Designing a minibinder against a Fulvivirga SmpA/OmlA domain

This site asks a binder to cover a surface of loops, short strands and helices, where charged side chains and exposed backbone groups mix with a few nonpolar residues. Polar groups that lose their water on binding need new partners, while nonpolar ones need a close fit. The target is a lipoprotein SmpA/OmlA domain-containing protein from Fulvivirga, and the sequence used may be just one domain of it. All structures here, and all verdicts on whether a mutation strengthens, weakens or preserves binding, come from computation rather than measurement.

Target sequence: MAGLYSCNKPVDLPNFDESKWQSDHNGCLGRRLQMMNNLKQCKEHIKGLTEDEIVQVLGKPDKNELYKRNQKFYIYEIANATECESSNEEAEHIYLNIRFNATGLAKEVLIYND

Starting binder, 84 residues: SNYFLFSIIAKILKPILKINGIYVKKYMDRLFKREFEGLKMLKNKLEYMIKNRKEEKEVEEVANIAIDAAFDIAETLEDILKKQ

Modelled complex:
Amino acid sequence: MAGLYSCNKPVDLPNFDESKWQSDHNGCLGRRLQMMNNLKQCKEHIKGLTEDEIVQVLGKPDKNELYKRNQKFYIYEIANATECESSNEEAEHIYLNIRFNATGLAKEVLIYND
Amino acid sequence: SNYFLFSIIAKILKPILKINGIYVKKYMDRLFKREFEGLKMLKNKLEYMIKNRKEEKEVEEVANIAIDAAFDIAETLEDILKKQ
């Protein structure tokens, strides 16, 4: 039942500029990094969103990976991704990792600094 | 066979699925509500597949997803309780 979760309701993250975030593919323009504090305040609002709702607010993920037991990860690059021409291997690699549970709901939302 | 596991899951879920919908909405966050509804839909799908004698492999695939969804709910409940 595709409409059971969120039929015709807009999904909105508080104090979050969706167009600015989505325009920064792979985080190469530094716009996602500028939004880090706002993103951290939105983590609990991201939990429970479907894959389609996540794409609506955050755009297509930069990477996705299958995970055990019908789960998957969406990865959004924030800073110093290797895909960026200006990437610095010594600088902290920062990314958002969203894990979707077995029924396609955002369950775990983590920001990594490697 | 996963038919036995489905029976156990259904018995655990039956009292929870009878919880008044107003209480569920009032005291639960979006993630838990949606996980609960997802498992309810999987339970209904399994009942249909068994009644209509679907292939055991097909039933097992859906049953495995339902088991994982039940664990998702348990994890969410544990997280809610830790916040209290």

The binder meets the target with its second and third helices. From the second, R30, L31 and R34 reach the target's H45 to L49 stretch, and R34 and E35 lie against target L105. From the third, D68, D72, E75 and T76 face target R69, N101, A102 and K107, while K83 pairs with target E44. Each trial makes one mutation in the incumbent, the best design so far, which at first is this starting binder.

The first trial, D72M in the third helix, is predicted to be severely damaging. The aspartate hydrogen-bonds to target N101 and the backbone of A102, and its own backbone bonds to K107. With methionine, the binder has no reliable placement on the target. A longer, nonpolar side chain probably leaves those polar target groups without a good partner.

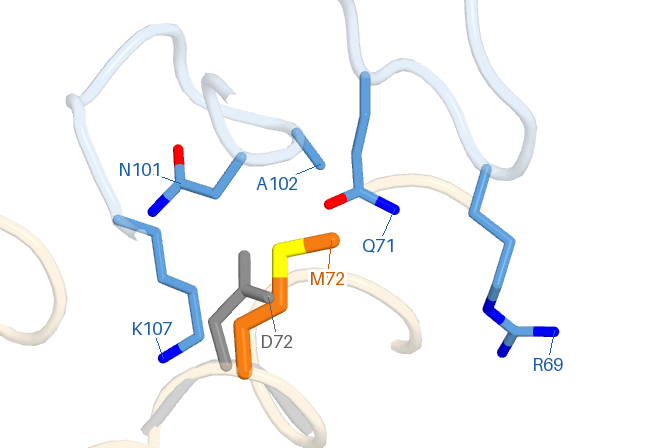
D72M near target R69, N101, A102 and K107, with the old side chain gray, the new one orange and target residues blue. In every panel, a dashed line is a polar contact in that particular model; the text counts only contacts that most of the models share.

A69I, a turn earlier in the same helix, is computed to be strongly unfavorable. The binder's alanine only grazes target A102 and T103, and the isoleucine variant cannot be docked with confidence. Such light contact may mean that the helix passes too close to the target loop to admit a branched side chain.

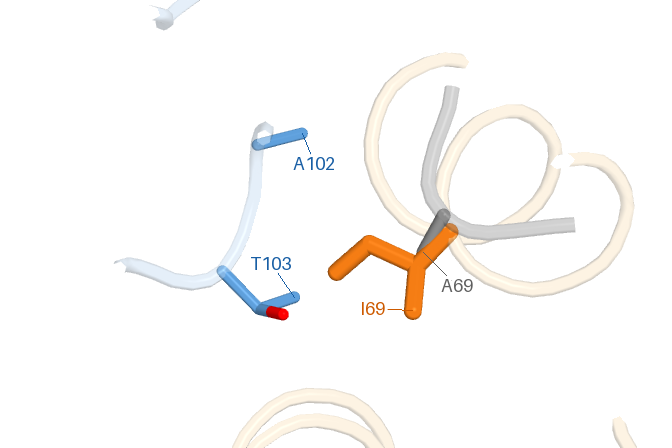
A69I laid onto the earlier design's pose, beside target A102 and T103.

A69M underperforms the incumbent in silico by a wide margin. Again the alanine's slight contact gives way to an uncertain binding mode. Methionine is unbranched and flexible, so the likelier obstacle at this position is size itself.

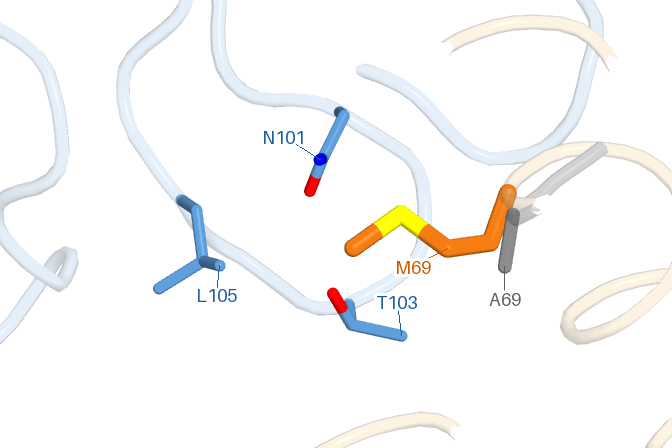
A69M with target N101, T103 and L105.

In the second helix, L31V is expected to hurt. Leucine rests on target G48, whereas valine touches K47. Binder I65 gains contact with target A102, but R30 leaves G48 and E75 loses its salt bridge to K107. The shorter side chain seems to seat the helix differently, with effects across the interface.

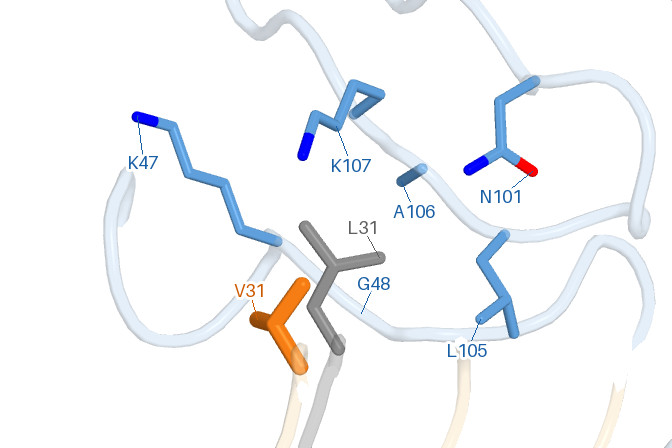
L31V among target K47, G48, L105 and K107.

The mutation E35P is computed to be highly unfavorable. This second-helix glutamate hydrogen-bonds to target N101, lies against L105 and forms a salt bridge with K107, and no dependable complex emerges with proline. Proline both removes the carboxylate and tends to disrupt a helix, and this trial cannot separate those effects.

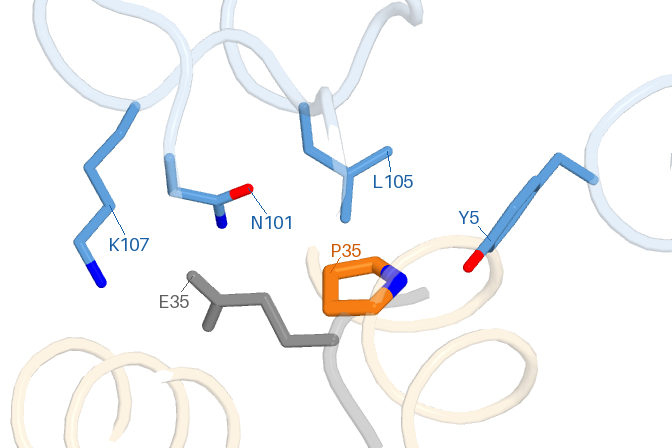
E35P laid onto the earlier design's pose, near target N101, L105 and K107.

T76L, in the third helix, is expected to hurt badly. Threonine hydrogen-bonds to target K107, and with leucine the binder's position becomes uncertain. Losing a hydroxyl beside the lysine's charged tip is a plausible cause, although the added bulk may also matter.

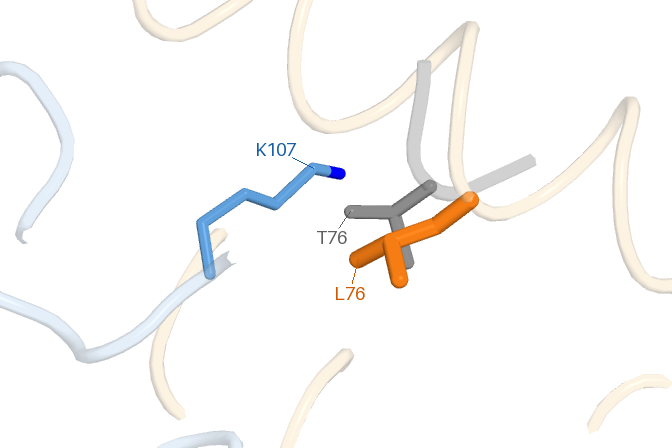
T76L beside target K107.

E55S, in a binder loop, is predicted to be highly advantageous. Neither glutamate nor serine makes lasting contact with the target. Elsewhere, binder L31 gains contact with target K107, while R30 leaves G48 and the salt bridge from K83 to target E44 disappears. These changes do not explain so large a gain, which may arise within the binder's own fold. The E55S design becomes the incumbent.

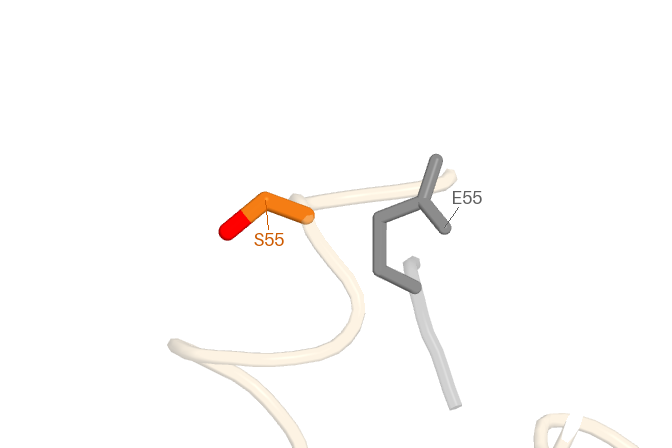
E55S, with no target residue close enough to be drawn.

E35D falls far short of this new incumbent in silico. Aspartate keeps the salt bridge to target K107 but loses the hydrogen bond to N101. The binder shifts, and R30 lets go of target L49 and the backbone of H45 and K47, while new contacts form with target M1, L4 and A102. Negative charge alone appears insufficient: glutamate's extra methylene may be what lets it reach both partners.

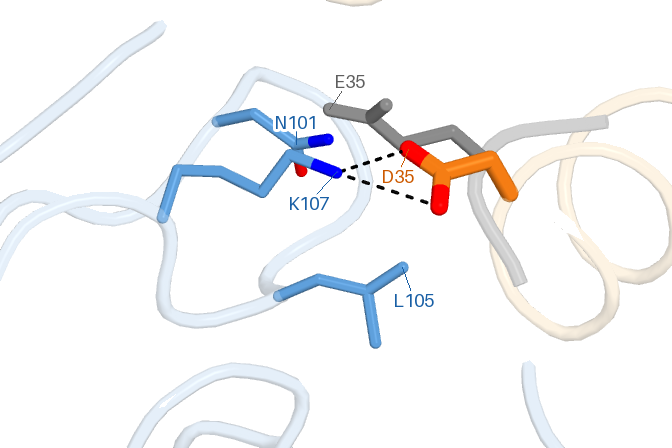
E35D with target N101, L105 and K107.

In the third helix, E75W is computed to be very unfavorable. Glutamate lies along target K107 and pairs with its charge, whereas tryptophan only brushes it. Binder D68 gains a salt bridge to target R69, but D72 loses its bond to the A102 backbone. The large neutral ring seems both to forfeit the ion pair and to disturb its neighbors.

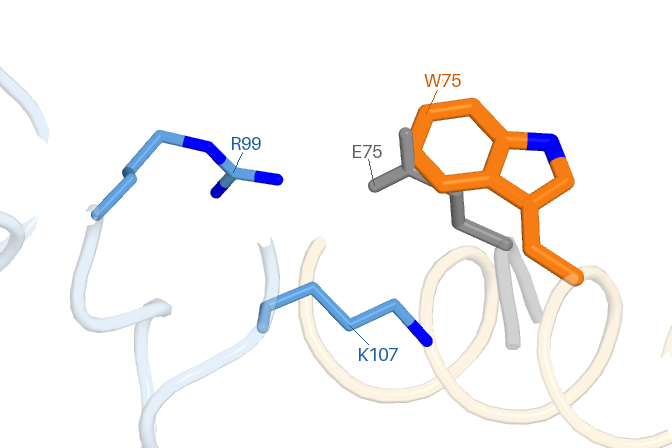
E75W near target R99 and K107.

L31Q underperforms in silico. The incumbent's leucine touches target G48, L105 and K107, while glutamine touches K47 and G48. The binder moves, bringing its Y27 against target E44 and H45 but breaking the bonds from R30 to the K47 backbone and from E35 to N101. A polar amide is probably a poor match for L105 and the hydrocarbon stem of K107.

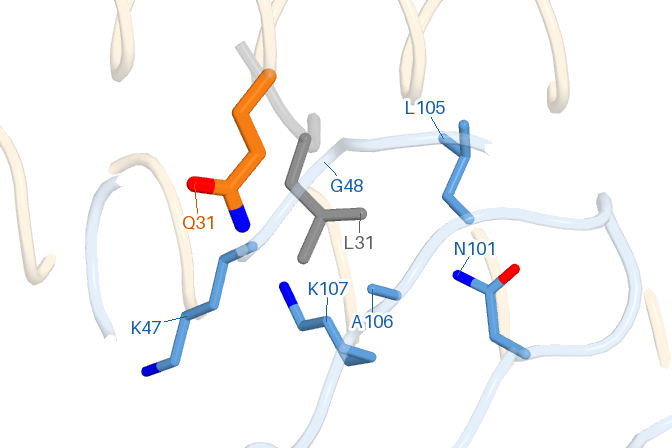
L31Q among target K47, G48, L105 and K107.

The charge reversal E75K is predicted to be damaging. The salt bridge to target K107 is gone, and the new lysine hardly meets that residue. Binder L31 also loses K107, and D68 trades its bond to target N70 for a salt bridge to R69. Lysine costs less than tryptophan, so repulsion cannot be the whole explanation here. What the two mutations share is the loss of the acid.

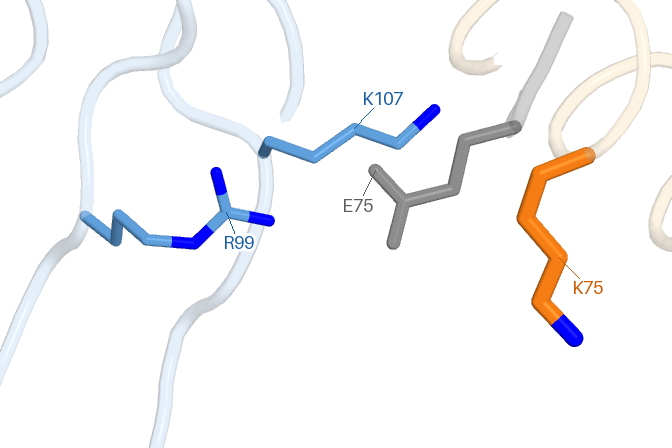
E75K near target R99 and K107.

E35A is expected to hurt greatly. Alanine can form neither the hydrogen bond to target N101 nor the salt bridge to K107, and no convincing docked arrangement remains. Because alanine suits a helix well, the result points to the glutamate side chain itself as important.

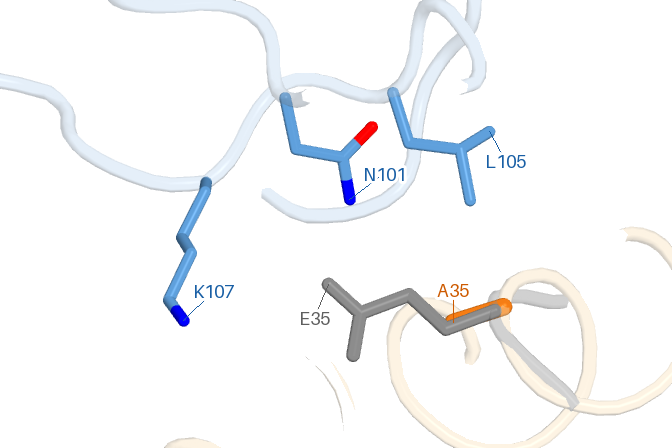
E35A with target N101, L105 and K107.

For L31T, the computed effect is strongly unfavorable. Threonine retains target G48 but loses L105 and K107. Binder R30 releases L49 and the H45 backbone, while I65 comes against target R69 and N70. Threonine is short like valine and polar like glutamine, and may combine their drawbacks.

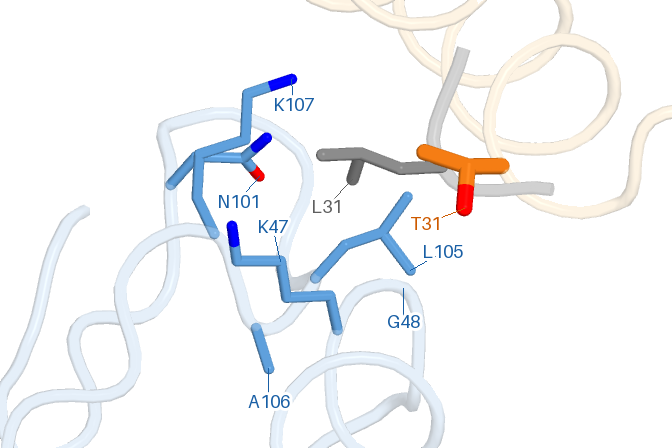
L31T among target G48, L105 and K107.

M28P, in the binder loop just before the second helix, outperforms the incumbent in silico. Neither residue has a persistent target contact, and no contacts change elsewhere, so the interface offers no explanation. Proline might stiffen the approach to the helix that carries R30 and L31. The mutation joins E55S in the incumbent.

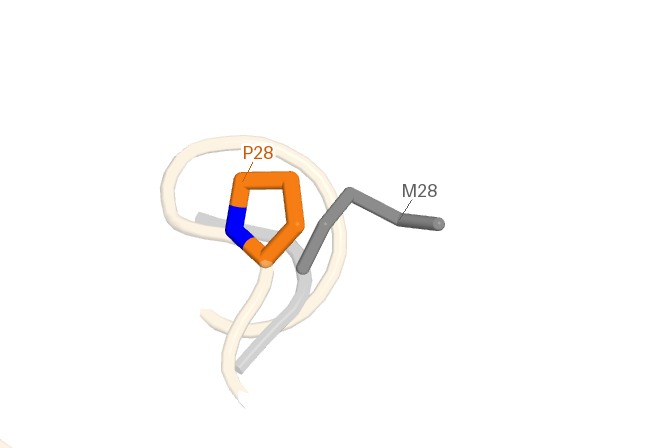
M28P, with no target residue near enough to be shown.

E35N is predicted to be very damaging. Asparagine keeps the hydrogen bond to target N101 but gives up L105 and the salt bridge to K107. Binder D72 picks up a salt bridge to that lysine while losing the A102 backbone, and D68 loses target R69 and N70. This mirrors the aspartate result: each shorter residue keeps one of glutamate's polar partners, and neither partner seems enough alone.

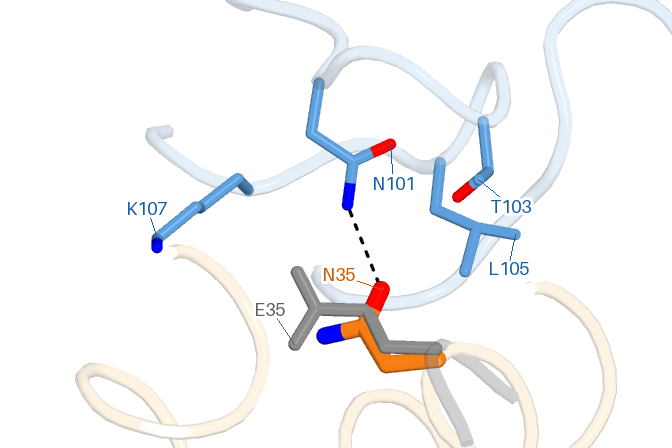
E35N with target N101, T103, L105 and K107.

L42M, further along the second helix, is predicted to be tolerated, with about the same outcome as the incumbent. Leucine and methionine each just skim target T103, so exchanging these similar nonpolar residues at the rim changes little. The incumbent keeps leucine.

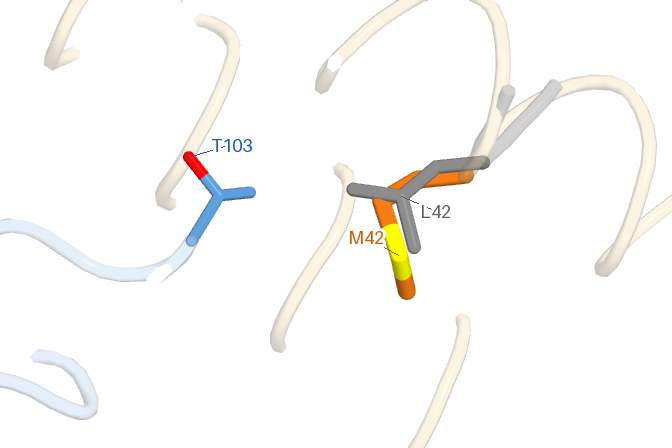
L42M beside target T103.

R34L is expected neither to help nor to hurt appreciably. Arginine hydrogen-bonds to the target's G48 backbone, forms a salt bridge with E53 and lies against L105. Leucine instead rests on G48, and its backbone bonds to target Y5. Binder R30 and L31 lose some contacts, while F71 gains target R69 and E75 pairs with R99. The rearranged contacts may compensate, which suggests that the E53 salt bridge is replaceable. Arginine stays in the incumbent.

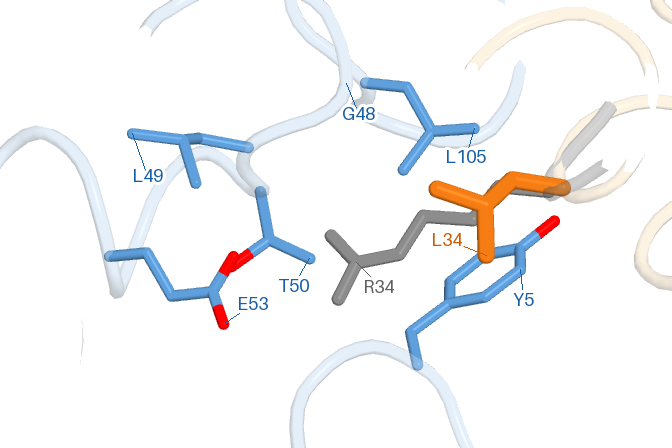
R34L among target Y5, G48, E53 and L105.

In the third helix, D68N is computed to be roughly neutral. Asparagine, like aspartate, lies against target R69 and hydrogen-bonds to N70. Shape and hydrogen bonding appear to matter more than charge here, despite the neighboring arginine. The incumbent is unchanged.

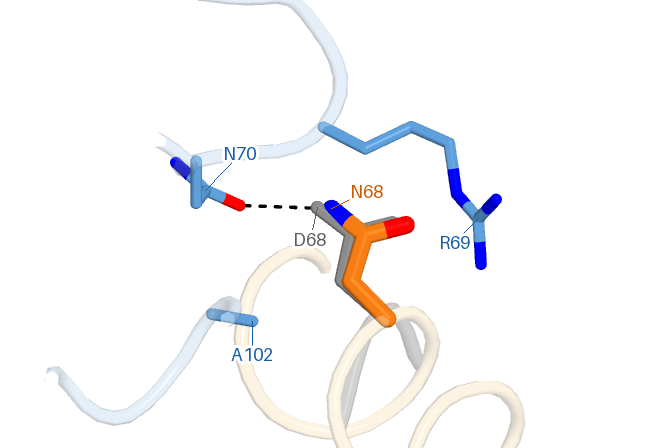
D68N with target R69, N70 and A102.

A69W underperforms heavily in silico. Where the binder's alanine lightly meets target A102 and T103, tryptophan leaves the complex without a trustworthy arrangement. As with isoleucine and methionine, lack of room is the simplest inference.

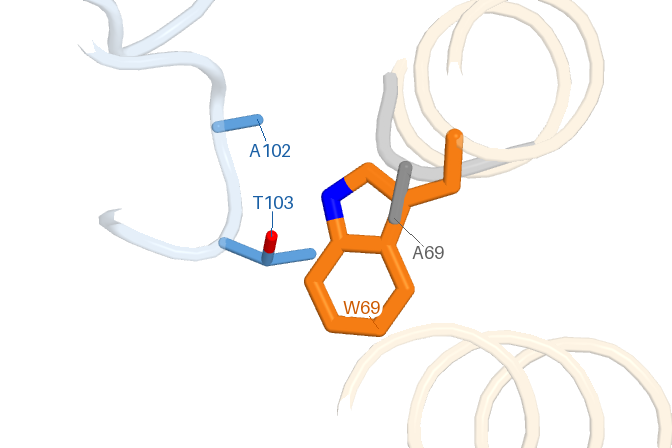
A69W beside target A102 and T103.

The best design overall carries E55S and M28P. It far outperforms the starting binder in silico and has a confidently predicted interface, although neither mutated residue makes steady contact with the target.

Final binder: SNYFLFSIIAKILKPILKINGIYVKKYPDRLFKREFEGLKMLKNKLEYMIKNRKSEKEVEEVANIAIDAAFDIAETLEDILKKQ

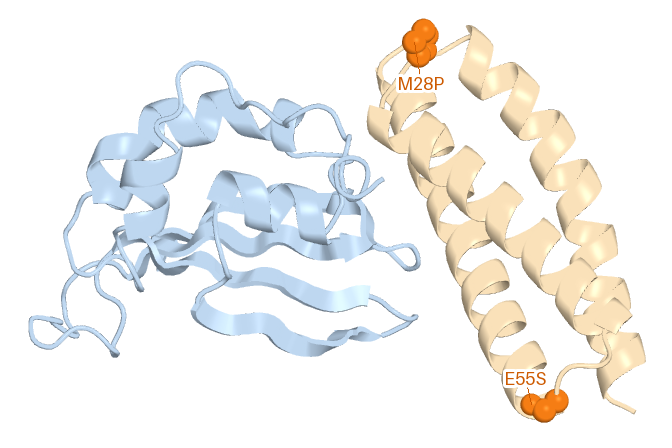
The final complex, with the target pale blue, the binder pale orange and the side chains that differ from the start as orange spheres.

The predictions favor a binder that surrounds target K107 and N101 with well-placed polar groups. That means glutamate at binder position 35, long enough to reach both, aspartate at 72 for N101 and the A102 backbone, glutamate at 75 for the lysine's charge, and threonine at 76 to hydrogen-bond with it. Position 31 is best served by leucine, whose nonpolar side chain spans target G48, L105 and K107, and position 69 by a residue as small as alanine. Binder R30 holds the backbone of target H45 and K47 in the final model, but was never varied.

There is more latitude at binder positions 34, 42 and 68, where leucine, methionine and asparagine, respectively, are predicted to be tolerated. The predictions argue against added bulk at 69, shorter or polar residues at 31, any shortening of E35, loss of the acid at 75 and nonpolar replacements at 72 or 76. They favor keeping this contact surface intact and supporting it from the loops, with serine at 55 and proline at 28.